# Nanobody variants against an HPt domain-containing protein

The target was an HPt domain-containing protein from Saccharomycetaceae.

Target sequence: MISNIPTEVIDWSILNEIISMDEDDPEFSKMLIRQYIEQVTTTFNDIGNELDTTKDLNKLNSLGHFLKGSSATLGLQRIAWVCERIQNLGKKRSAGLDEGTVKDDQYYLDLIREALKEAKVEFILAKKELHDYYKTDF

Starting nanobody, numbered sequentially along the chain: EVQLVESGGGVVQPGGSLRLSCAASGFALSEYTMAWYRQAAGIERELIASIAGLFLPLYVDSVKGRFTISRDNSENTMYLQMNSLRAEDTGLYYCARLRSLSVKKTYWGQGTLVTVSS

This is the structural model for those sequences.
Amino acid sequence: MISNIPTEVIDWSILNEIISMDEDDPEFSKMLIRQYIEQVTTTFNDIGNELDTTKDLNKLNSLGHFLKGSSATLGLQRIAWVCERIQNLGKKRSAGLDEGTVKDDQYYLDLIREALKEAKVEFILAKKELHDYYKTDF
Amino acid sequence: EVQLVESGGGVVQPGGSLRLSCAASGFALSEYTMAWYRQAAGIERELIASIAGLFLPLYVDSVKGRFTISRDNSENTMYLQMNSLRAEDTGLYYCARLRSLSVKKTYWGQGTLVTVSS
């Protein structure tokens, strides 16, 4: 479990595992990254809509888990770290000292909205580093 | 010993569906990027779908929206659900365990035949 945000946008030891597959399928890692970007963009929208409409914390937990897992697979550790926070907030867990205080759903929903904003910033940073490495837009 | 065994191929009409299975042994399927390839007559095998971890599927454009890759880690089995099949989907379908930095070899199953004909 990561207690502090990782300093590196990309863990290249992880992403290089994916890049090694380009030996057999030259466009593989680029295709996988494009699929990831599409999934994350859709999921960010789903989280925003959930926060604005149904406000289902269990659904938000699941969406956070999905984003954490997919981001970690590509070595995008900063996004994964923020998305773990969304996952935990959907389970009514927070890093703060809030034990002994009953929190309503809106407390967690507000924190998830803040974390979503952070995840979007990290997503932009990750796309920039991927653009710089591959010399192409994602 | 690493083994991959495909099953579920058969003959279907255009618009039909099939579900392919790839039973893995000798390794935990969840630890590797797994993929489906297909090979039409006279053509090299082509990647059609892959899954990295539990949450990152990839599809080539020709199958996107029609095919769904998934895995069941408790059964150590990968699946390919194929819907809205077309004649151009005909071919041998292989599952594969893709190379990694530590194991620089892709491992292949023997293939299962899918024939889409009217």
């Amino acid at each position: 479990m990561i207690s502090n945000i990782p300093t590196e946008v990309i863990d290249w030891s992880i992403l290089n595992e994916i890049i090694s597959m380009d030996e057999d399928d030259p466009e593989f890692s680029k295709m996988l990254i494009r699929q990831y970007i599409e999934q994350v963009t859709t999921t960010f929208n789903d989280i925003g809509n959930e926060l604005d409409t149904t406000k289902d914390l269990n659904k938000l937990n699941s969406l956070g888990h999905f984003l954490k897992g997919s981001s970690a697979t590509l070595g995008l550790q900063r996004i994964a770290w923020v998305c773990e926070r969304i996952q935990n907030l959907g389970k009514k867990r927070s890093a703060g000292l809030d034990e002994g205080t009953v929190k309503d759903d809106q407390y967690y929903l507000d924190l998830i909205r803040e974390a979503l904003k952070e995840a979007k910033v990290e997503f932009i940073l990750a796309k920039k580093e991927l653009h710089d490495y591959y010399k192409t837009d994602f | 010993e690493v083994q991959l065994v495909e099953s579920g191929g058969g003959v279907v009409q255009p618009g039909g569906s099939l579900r392919l299975s790839c039973a893995a042994s000798g390794f935990a399927l969840s630890e590797y990027t797994m993929a489906w390839y297909r090979q039409a007559a006279g053509i090299e095998r082509e990647l059609i779908a892959s899954i990295a971890g539990l949450f990152l599927p990839l599809y080539v454009d020709s199958v996107k929206g029609r095919f769904t890759i998934s895995r069941d880690n408790s059964e150590n089995t990968m699946y390919l659900q194929m819907n809205s099949l077309r004649a151009e989907d005909t071919g041998l379908y292989y599952c594969a365990r893709l190379r990694s930095l530590s194991v620089k070899k892709t491992y292949w199953g023997q293939g299962t035949l899918v024939t889409v004909s009217s």

All structures and binding outcomes reported here came from prediction, and none was measured.

## CDR3 and the neighbouring loops

The first candidate changed binder leucine 98 to tryptophan and threonine 106 to glycine, both in CDR3. Leu98 had rested against target Met21 and Phe28, while Thr106 had hydrogen-bonded to target Asp24. With these mutations introduced, predicted binding weakened greatly, and the starting design remained the baseline. No reliable bound structure emerged. The indole may have crowded the target, or glycine may have cost a hydrogen bond and loosened the loop, but the two effects could not be separated.

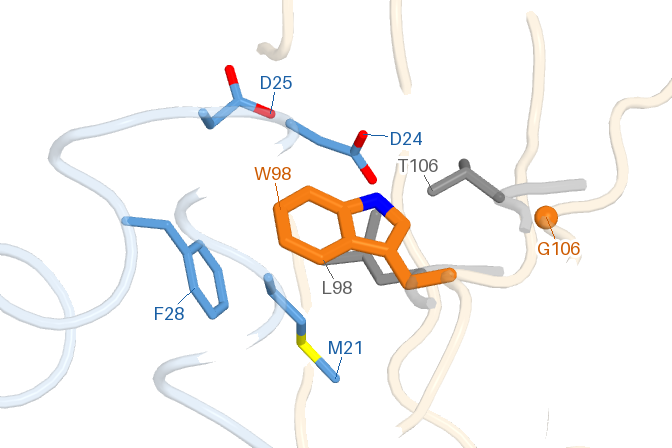
Leucine 98 to tryptophan and threonine 106 to glycine, with old side chains in gray, new ones in orange, and target Met21, Asp24, Asp25 and Phe28 in blue. Only one of the repeated predictions is pictured each time, with dashes for its possible hydrogen bonds; the discussion ignores those that don't recur across predictions.

The next candidate combined threonine 33 to serine in CDR1 with arginine 99 to glutamate in CDR3. Both original residues had touched target Met21, and Arg99 had also met target Ser20 and Glu23 and formed a salt bridge with Asp24. The predicted effect on binding, judged against the baseline, was a large reduction. The binder could not be placed with confidence. Repulsion between the new glutamate and the two acidic target residues was plausible, although losing the threonine methyl group may also have mattered.

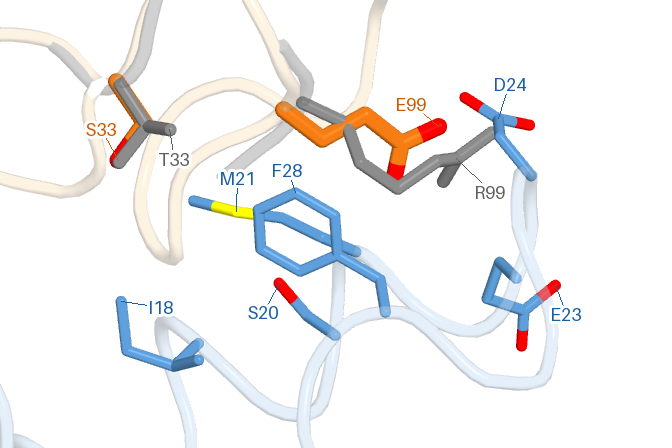
Arginine 99 to glutamate and threonine 33 to serine, laid onto the earlier design's pose beside target Ile18, Ser20, Met21, Glu23, Asp24 and Phe28.

Arginine 99 to glutamate was then paired with phenylalanine 55 to serine in CDR2. Phe55 had lain against target His65, Phe66 and Gly69, with a backbone hydrogen bond to Gln39. Built from the baseline, this variant was modelled as much the weaker binder. It too lacked a dependable pose. Serine probably could not cover the surface that the aromatic ring had buried, but the charge reversal might alone have accounted for the loss.

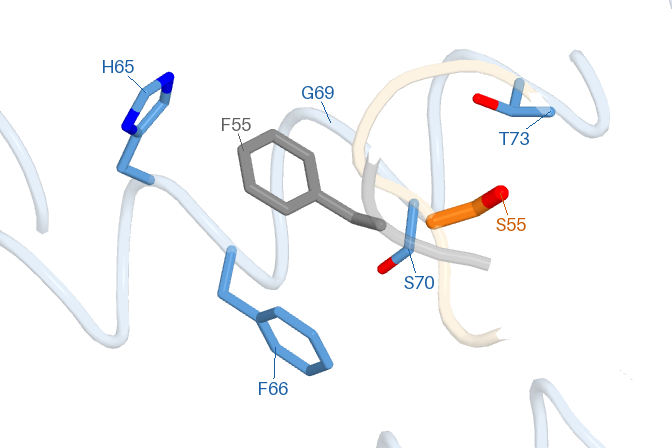
Phenylalanine 55 to serine, overlaid on the earlier design's pose with target His65, Phe66, Gly69, Ser70 and Thr73.

## The surface around target Phe28 and Leu32

Alanine 52 to histidine altered a CDR2 residue that had only grazed target Leu32 and Thr73. Under this mutation, computed affinity hardly moved, and the baseline was kept. His52 reached target Ile18 and Thr73. Binder Leu56 also gained contact with target Ser70, and binder Leu58 and the Tyr59 backbone engaged target Gln35. The cost of partly burying a polar imidazole may have offset these additions.

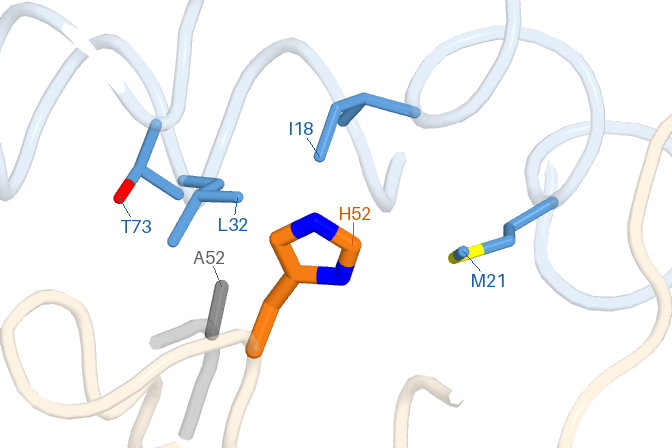
Alanine 52 to histidine, with target Ile18, Met21, Leu32 and Thr73.

Serine 50 to leucine enlarged a CDR2 residue that had sat against target Phe28. It yielded a binder expected to grip the target far less firmly than the baseline. Leu50 still touched that ring, but binder Leu58 no longer did, and framework Tyr37 lost both its hydrogen bond and its packing with target Asp25. The larger side chain probably displaced its neighbours from the target, which suggested that there was little spare room at position 50.

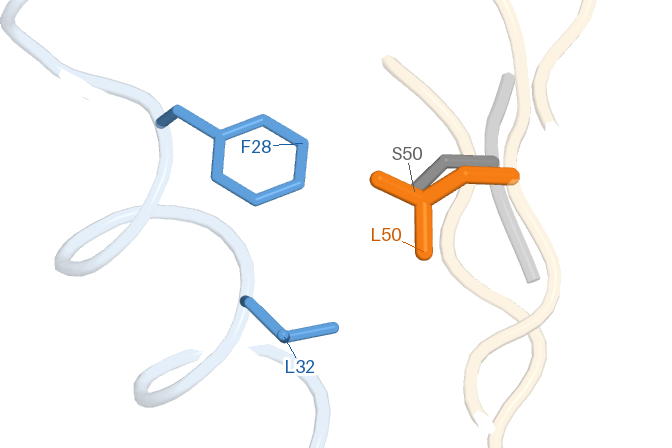
Serine 50 to leucine, with target Phe28 and Leu32.

## CDR2 and the contacts with target Asp24

Arginine 99 to tyrosine replaced the CDR3 side chain that had run along target Ser20, Met21 and Glu23 and paired with the charge of Asp24. Once it was introduced, predicted binding improved, and this candidate became the baseline. Tyr99 retained the contacts with target Ser20 and Glu23, and a backbone hydrogen bond to Asp24 took the place of the salt bridge. Binder Thr106 added packing against the same aspartate, while binder Leu58 and the Tyr59 backbone engaged target Gln35. The salt bridge thus appeared dispensable, perhaps because the binder settled more closely elsewhere.

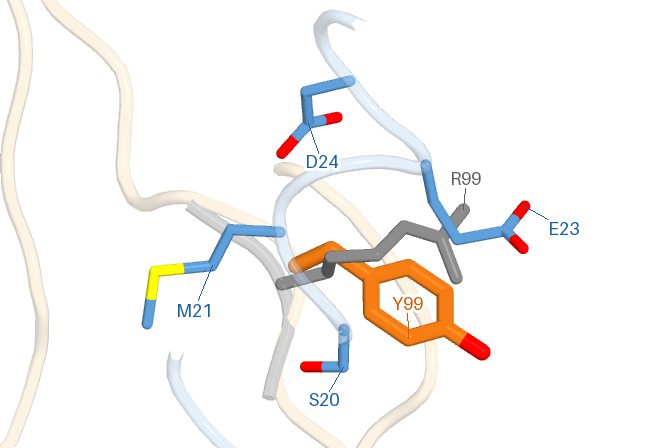
Arginine 99 to tyrosine, with target Ser20, Met21, Glu23 and Asp24.

Phenylalanine 55 to proline and tyrosine 59 to phenylalanine were made together in CDR2. Phe55 had covered target His65, Phe66, Gly69 and Ser70, and the Tyr59 backbone had hydrogen-bonded to target Gln35. Relative to the baseline, the computed effect was a steep reduction in binding. No trustworthy complex was obtained. Proline was the likelier cause, since it removed an aromatic ring and restricted the loop, whereas phenylalanine could in principle keep a backbone bond. Neither mutation was tested alone.

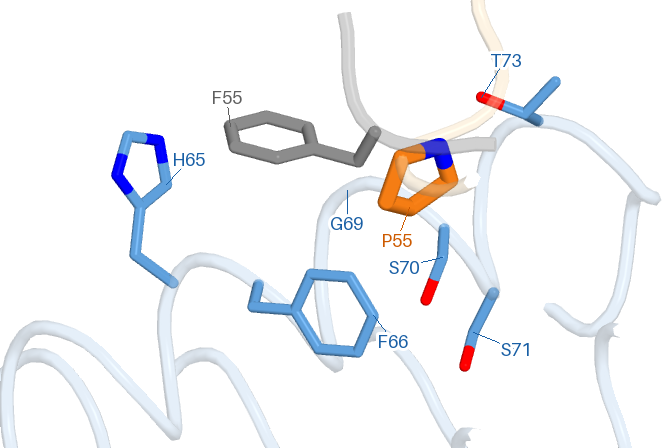
Phenylalanine 55 to proline, placed on the earlier design's pose with target His65, Phe66, Gly69, Ser70, Ser71 and Thr73.

Another candidate changed binder alanine 52 to valine and tyrosine 99 to arginine. Ala52 had made only glancing contact with target Thr73, and Tyr99 had engaged target Ser20, Glu23 and Asp24. This variant was predicted to be the stronger binder, and both mutations entered the baseline. Val52 lodged against target Phe28 and Leu32, Arg99 regained its salt bridge, and binder Leu56 reached target Ser70, although the extra packing by binder Leu58 and Thr106 disappeared. Because only Val52 now differed from the starting design, the gain over that design belonged to valine, probably through a compact fit to nonpolar surface.

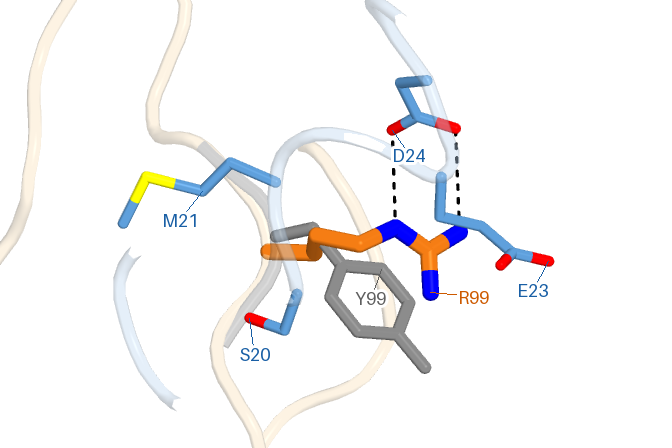
Tyrosine 99 to arginine, with target Ser20, Met21, Glu23 and Asp24.

Arginine 99 to asparagine and threonine 106 to asparagine altered the CDR3 residues that had held target Asp24 by a salt bridge and a hydrogen bond, respectively. Modelled affinity stayed about level, and neither mutation was kept. Both asparagines merely brushed that aspartate, and binder Leu98 left target Phe28. However, binder Ser100 gained a hydrogen bond to target Glu17, and framework Lys64 met target Gln35, which may have compensated.

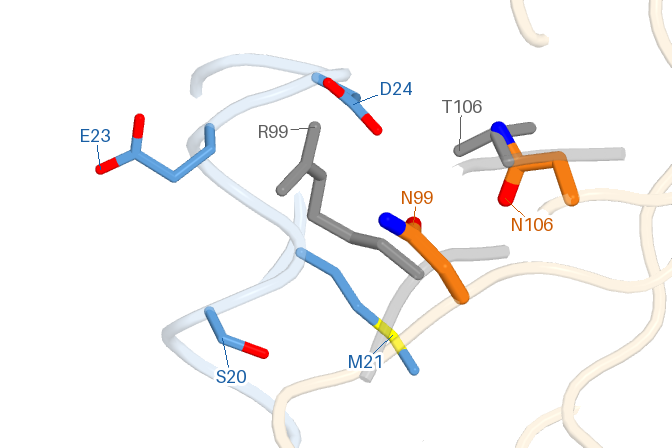
Arginine 99 to asparagine and threonine 106 to asparagine, with target Ser20, Met21, Glu23 and Asp24.

## The edges of the interface

Proline 57 to arginine changed a CDR2 residue that had lightly touched target Leu32, Gln35 and Gln39. In this mutant, predicted binding was enhanced, and Arg57 was carried into the baseline. The arginine only skimmed target Gln35, and binder Val52 lost its contact with target Phe28, so the contacts did not explain the gain. Relief of proline's backbone constraint was one possibility, and long-range attraction to the acidic target was another.

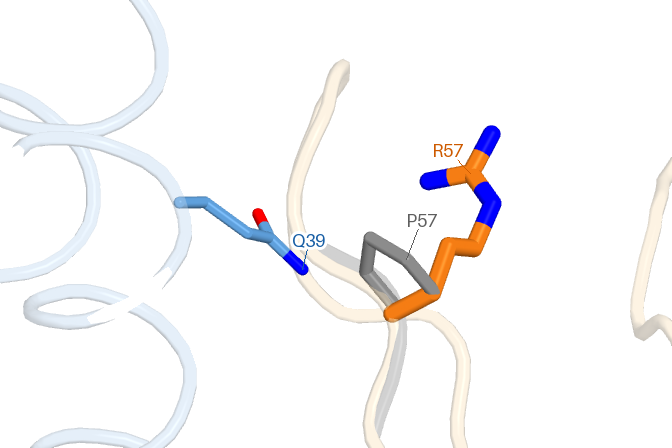
Proline 57 to arginine, with target Gln39.

Leucine 54 to glutamate was combined with arginine 57 to lysine, both in CDR2. Leu54 had made marginal contact with target His65 and Thr73, as had Arg57 with target Gln35. The pair yielded a binder expected to hold about as firmly as the baseline, which was retained. Both new side chains stayed peripheral. Binder Val52 recovered target Phe28, while binder Leu98 and Arg99 lost target Met21 and Ser20, respectively. The mutated sites were probably exposed enough to accommodate charged groups.

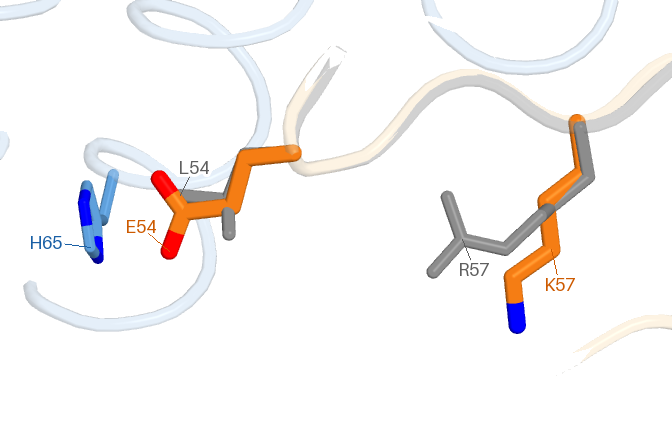
Arginine 57 to lysine and leucine 54 to glutamate, with target His65.

Leucine 101 to serine shortened a CDR3 residue that had lain along target Asn16, Glu17 and Ser20, with a backbone hydrogen bond to Glu17. With serine in place, predicted binding stayed about the same, and leucine was kept. Ser101 preserved the backbone bond and added a side-chain hydrogen bond to the same glutamate, while binder Arg99 lost contact with target Ser20. On this polar stretch of helix, hydrogen bonding apparently made up for lost packing.

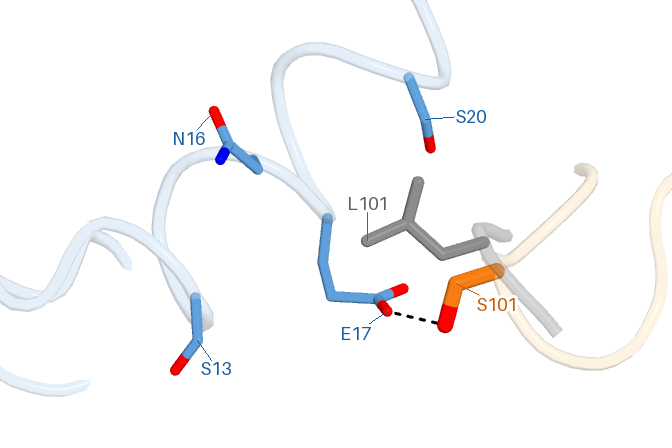
Leucine 101 to serine, with target Ser13, Asn16, Glu17 and Ser20.

Leucine 54 to isoleucine moved the branch point of the CDR2 side chain that had skirted target His65 and Thr73. Its computed effect on binding was neutral, leaving the baseline unchanged. Ile54 made no persistent contact with the target, consistent with a position that contributed little.

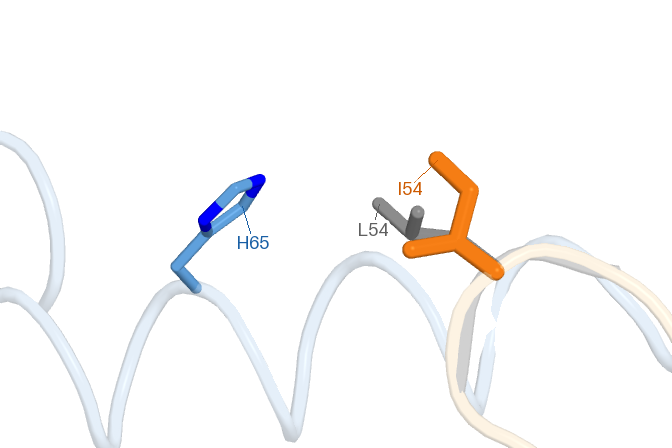
Leucine 54 to isoleucine, with target His65.

Glutamate 31 to serine removed a charge from a CDR1 position that had no stable contact with the target. The variant was predicted to be neither stronger nor weaker and was not adopted. Ser31 also stayed clear of the target, which probably explained the indifference, and binder Arg99 lost its contact with target Ser20 without evident cost.

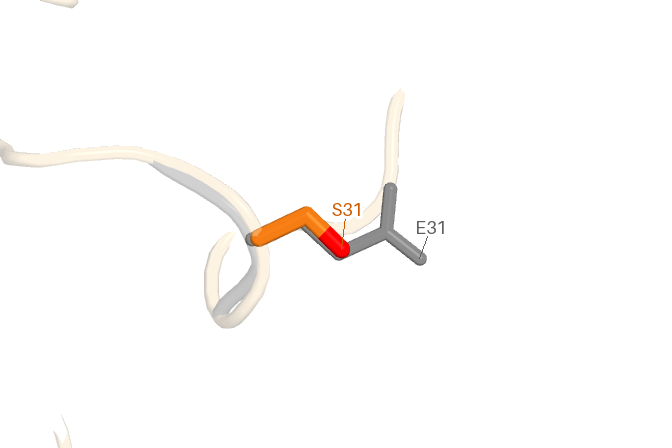
Glutamate 31 to serine, with no target residue near enough to be drawn.

## CDR2 near target Thr73, Gln35 and Leu32

Glycine 53 to histidine and tyrosine 59 to proline were introduced together. Binder Gly53 had scarcely reached target Thr73, and the Tyr59 backbone had hydrogen-bonded to target Gln35. Under these mutations, modelled affinity fell sharply, and the baseline stood. His53 leaned on target Thr73 and binder Phe55 gained target Ser70, but Pro59 lost the hydrogen bond. Proline, which lacks an amide hydrogen, may have disturbed the local backbone, or the loop may have needed glycine's flexibility. The pairing left the cause unresolved.

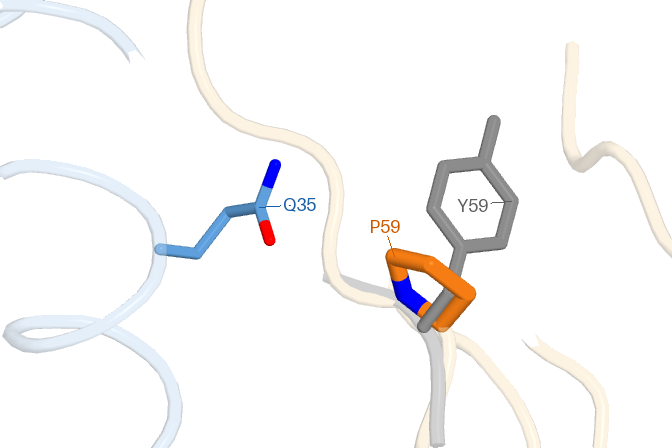
Tyrosine 59 to proline, with target Gln35.

Valine 52 to phenylalanine enlarged the binder side chain that had rested on target Leu32. Predicted binding was diminished in this mutant, so valine was retained. Phe52 touched target Ile18 and Phe28 as well as Leu32. As with histidine at this position, wider contact brought no benefit, suggesting that a ring fitted the space less comfortably than a short branched side chain.

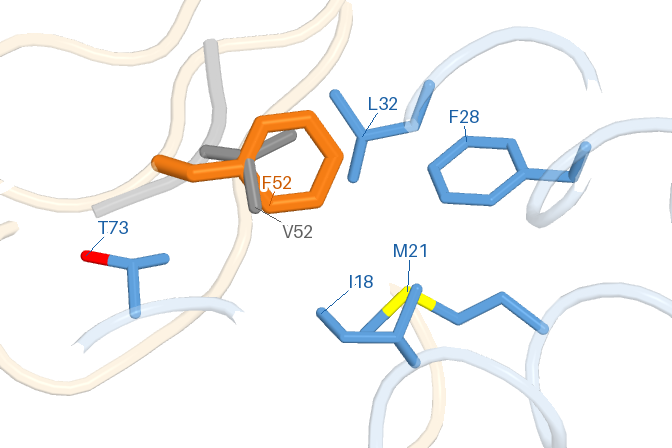
Valine 52 to phenylalanine, with target Ile18, Met21, Phe28, Leu32 and Thr73.

## The interface as a whole

The best design carried alanine 52 to valine and proline 57 to arginine, and it was predicted to bind far better than the starting nanobody.

Final sequence: EVQLVESGGGVVQPGGSLRLSCAASGFALSEYTMAWYRQAAGIERELIASIVGLFLRLYVDSVKGRFTISRDNSENTMYLQMNSLRAEDTGLYYCARLRSLSVKKTYWGQGTLVTVSS

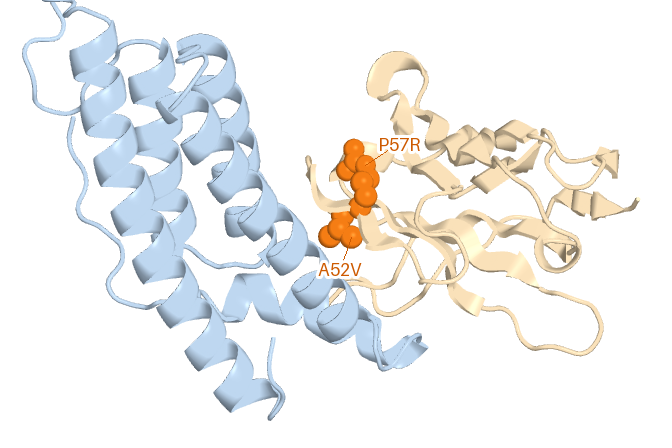
The final complex, with the target in pale blue, the binder in pale orange, and the side chains that differ from the start as orange spheres.

The predictions favored a closely fitted nonpolar centre. Binder Leu47, Ser50, Leu58 and Leu98 surrounded target Phe28, while binder Val52, Leu56 and Leu58 met target Leu32. Binder Leu56 also reached target Tyr36, Ser70, Thr73 and Leu74, and binder Phe55 covered target His65, Phe66 and Gly69. The clearest preferences were for a small residue at position 50 and a compact hydrophobic one at 52. An aromatic ring at 55 and leucine at 98 looked prudent, although they were replaced only in paired mutations.

Around this centre, the favored design joined binder Tyr37 to target Asp25, Lys64 to target Glu38, Arg99 and Thr106 to target Asp24, and the Tyr59 backbone to target Gln35. Position 99 accepted positive or neutral polar side chains, and 101 accepted leucine or serine. Arginine was preferred to proline at 57, where lysine also appeared acceptable, and positions 31 and 54 tolerated the changes tried.

The predictions argued most directly against extra bulk at binder positions 50 and 52, even where it added contacts. With less certainty, because the mutations came in pairs, they also disfavored a negative charge at 99, loss of the ring at 55 and proline at 59.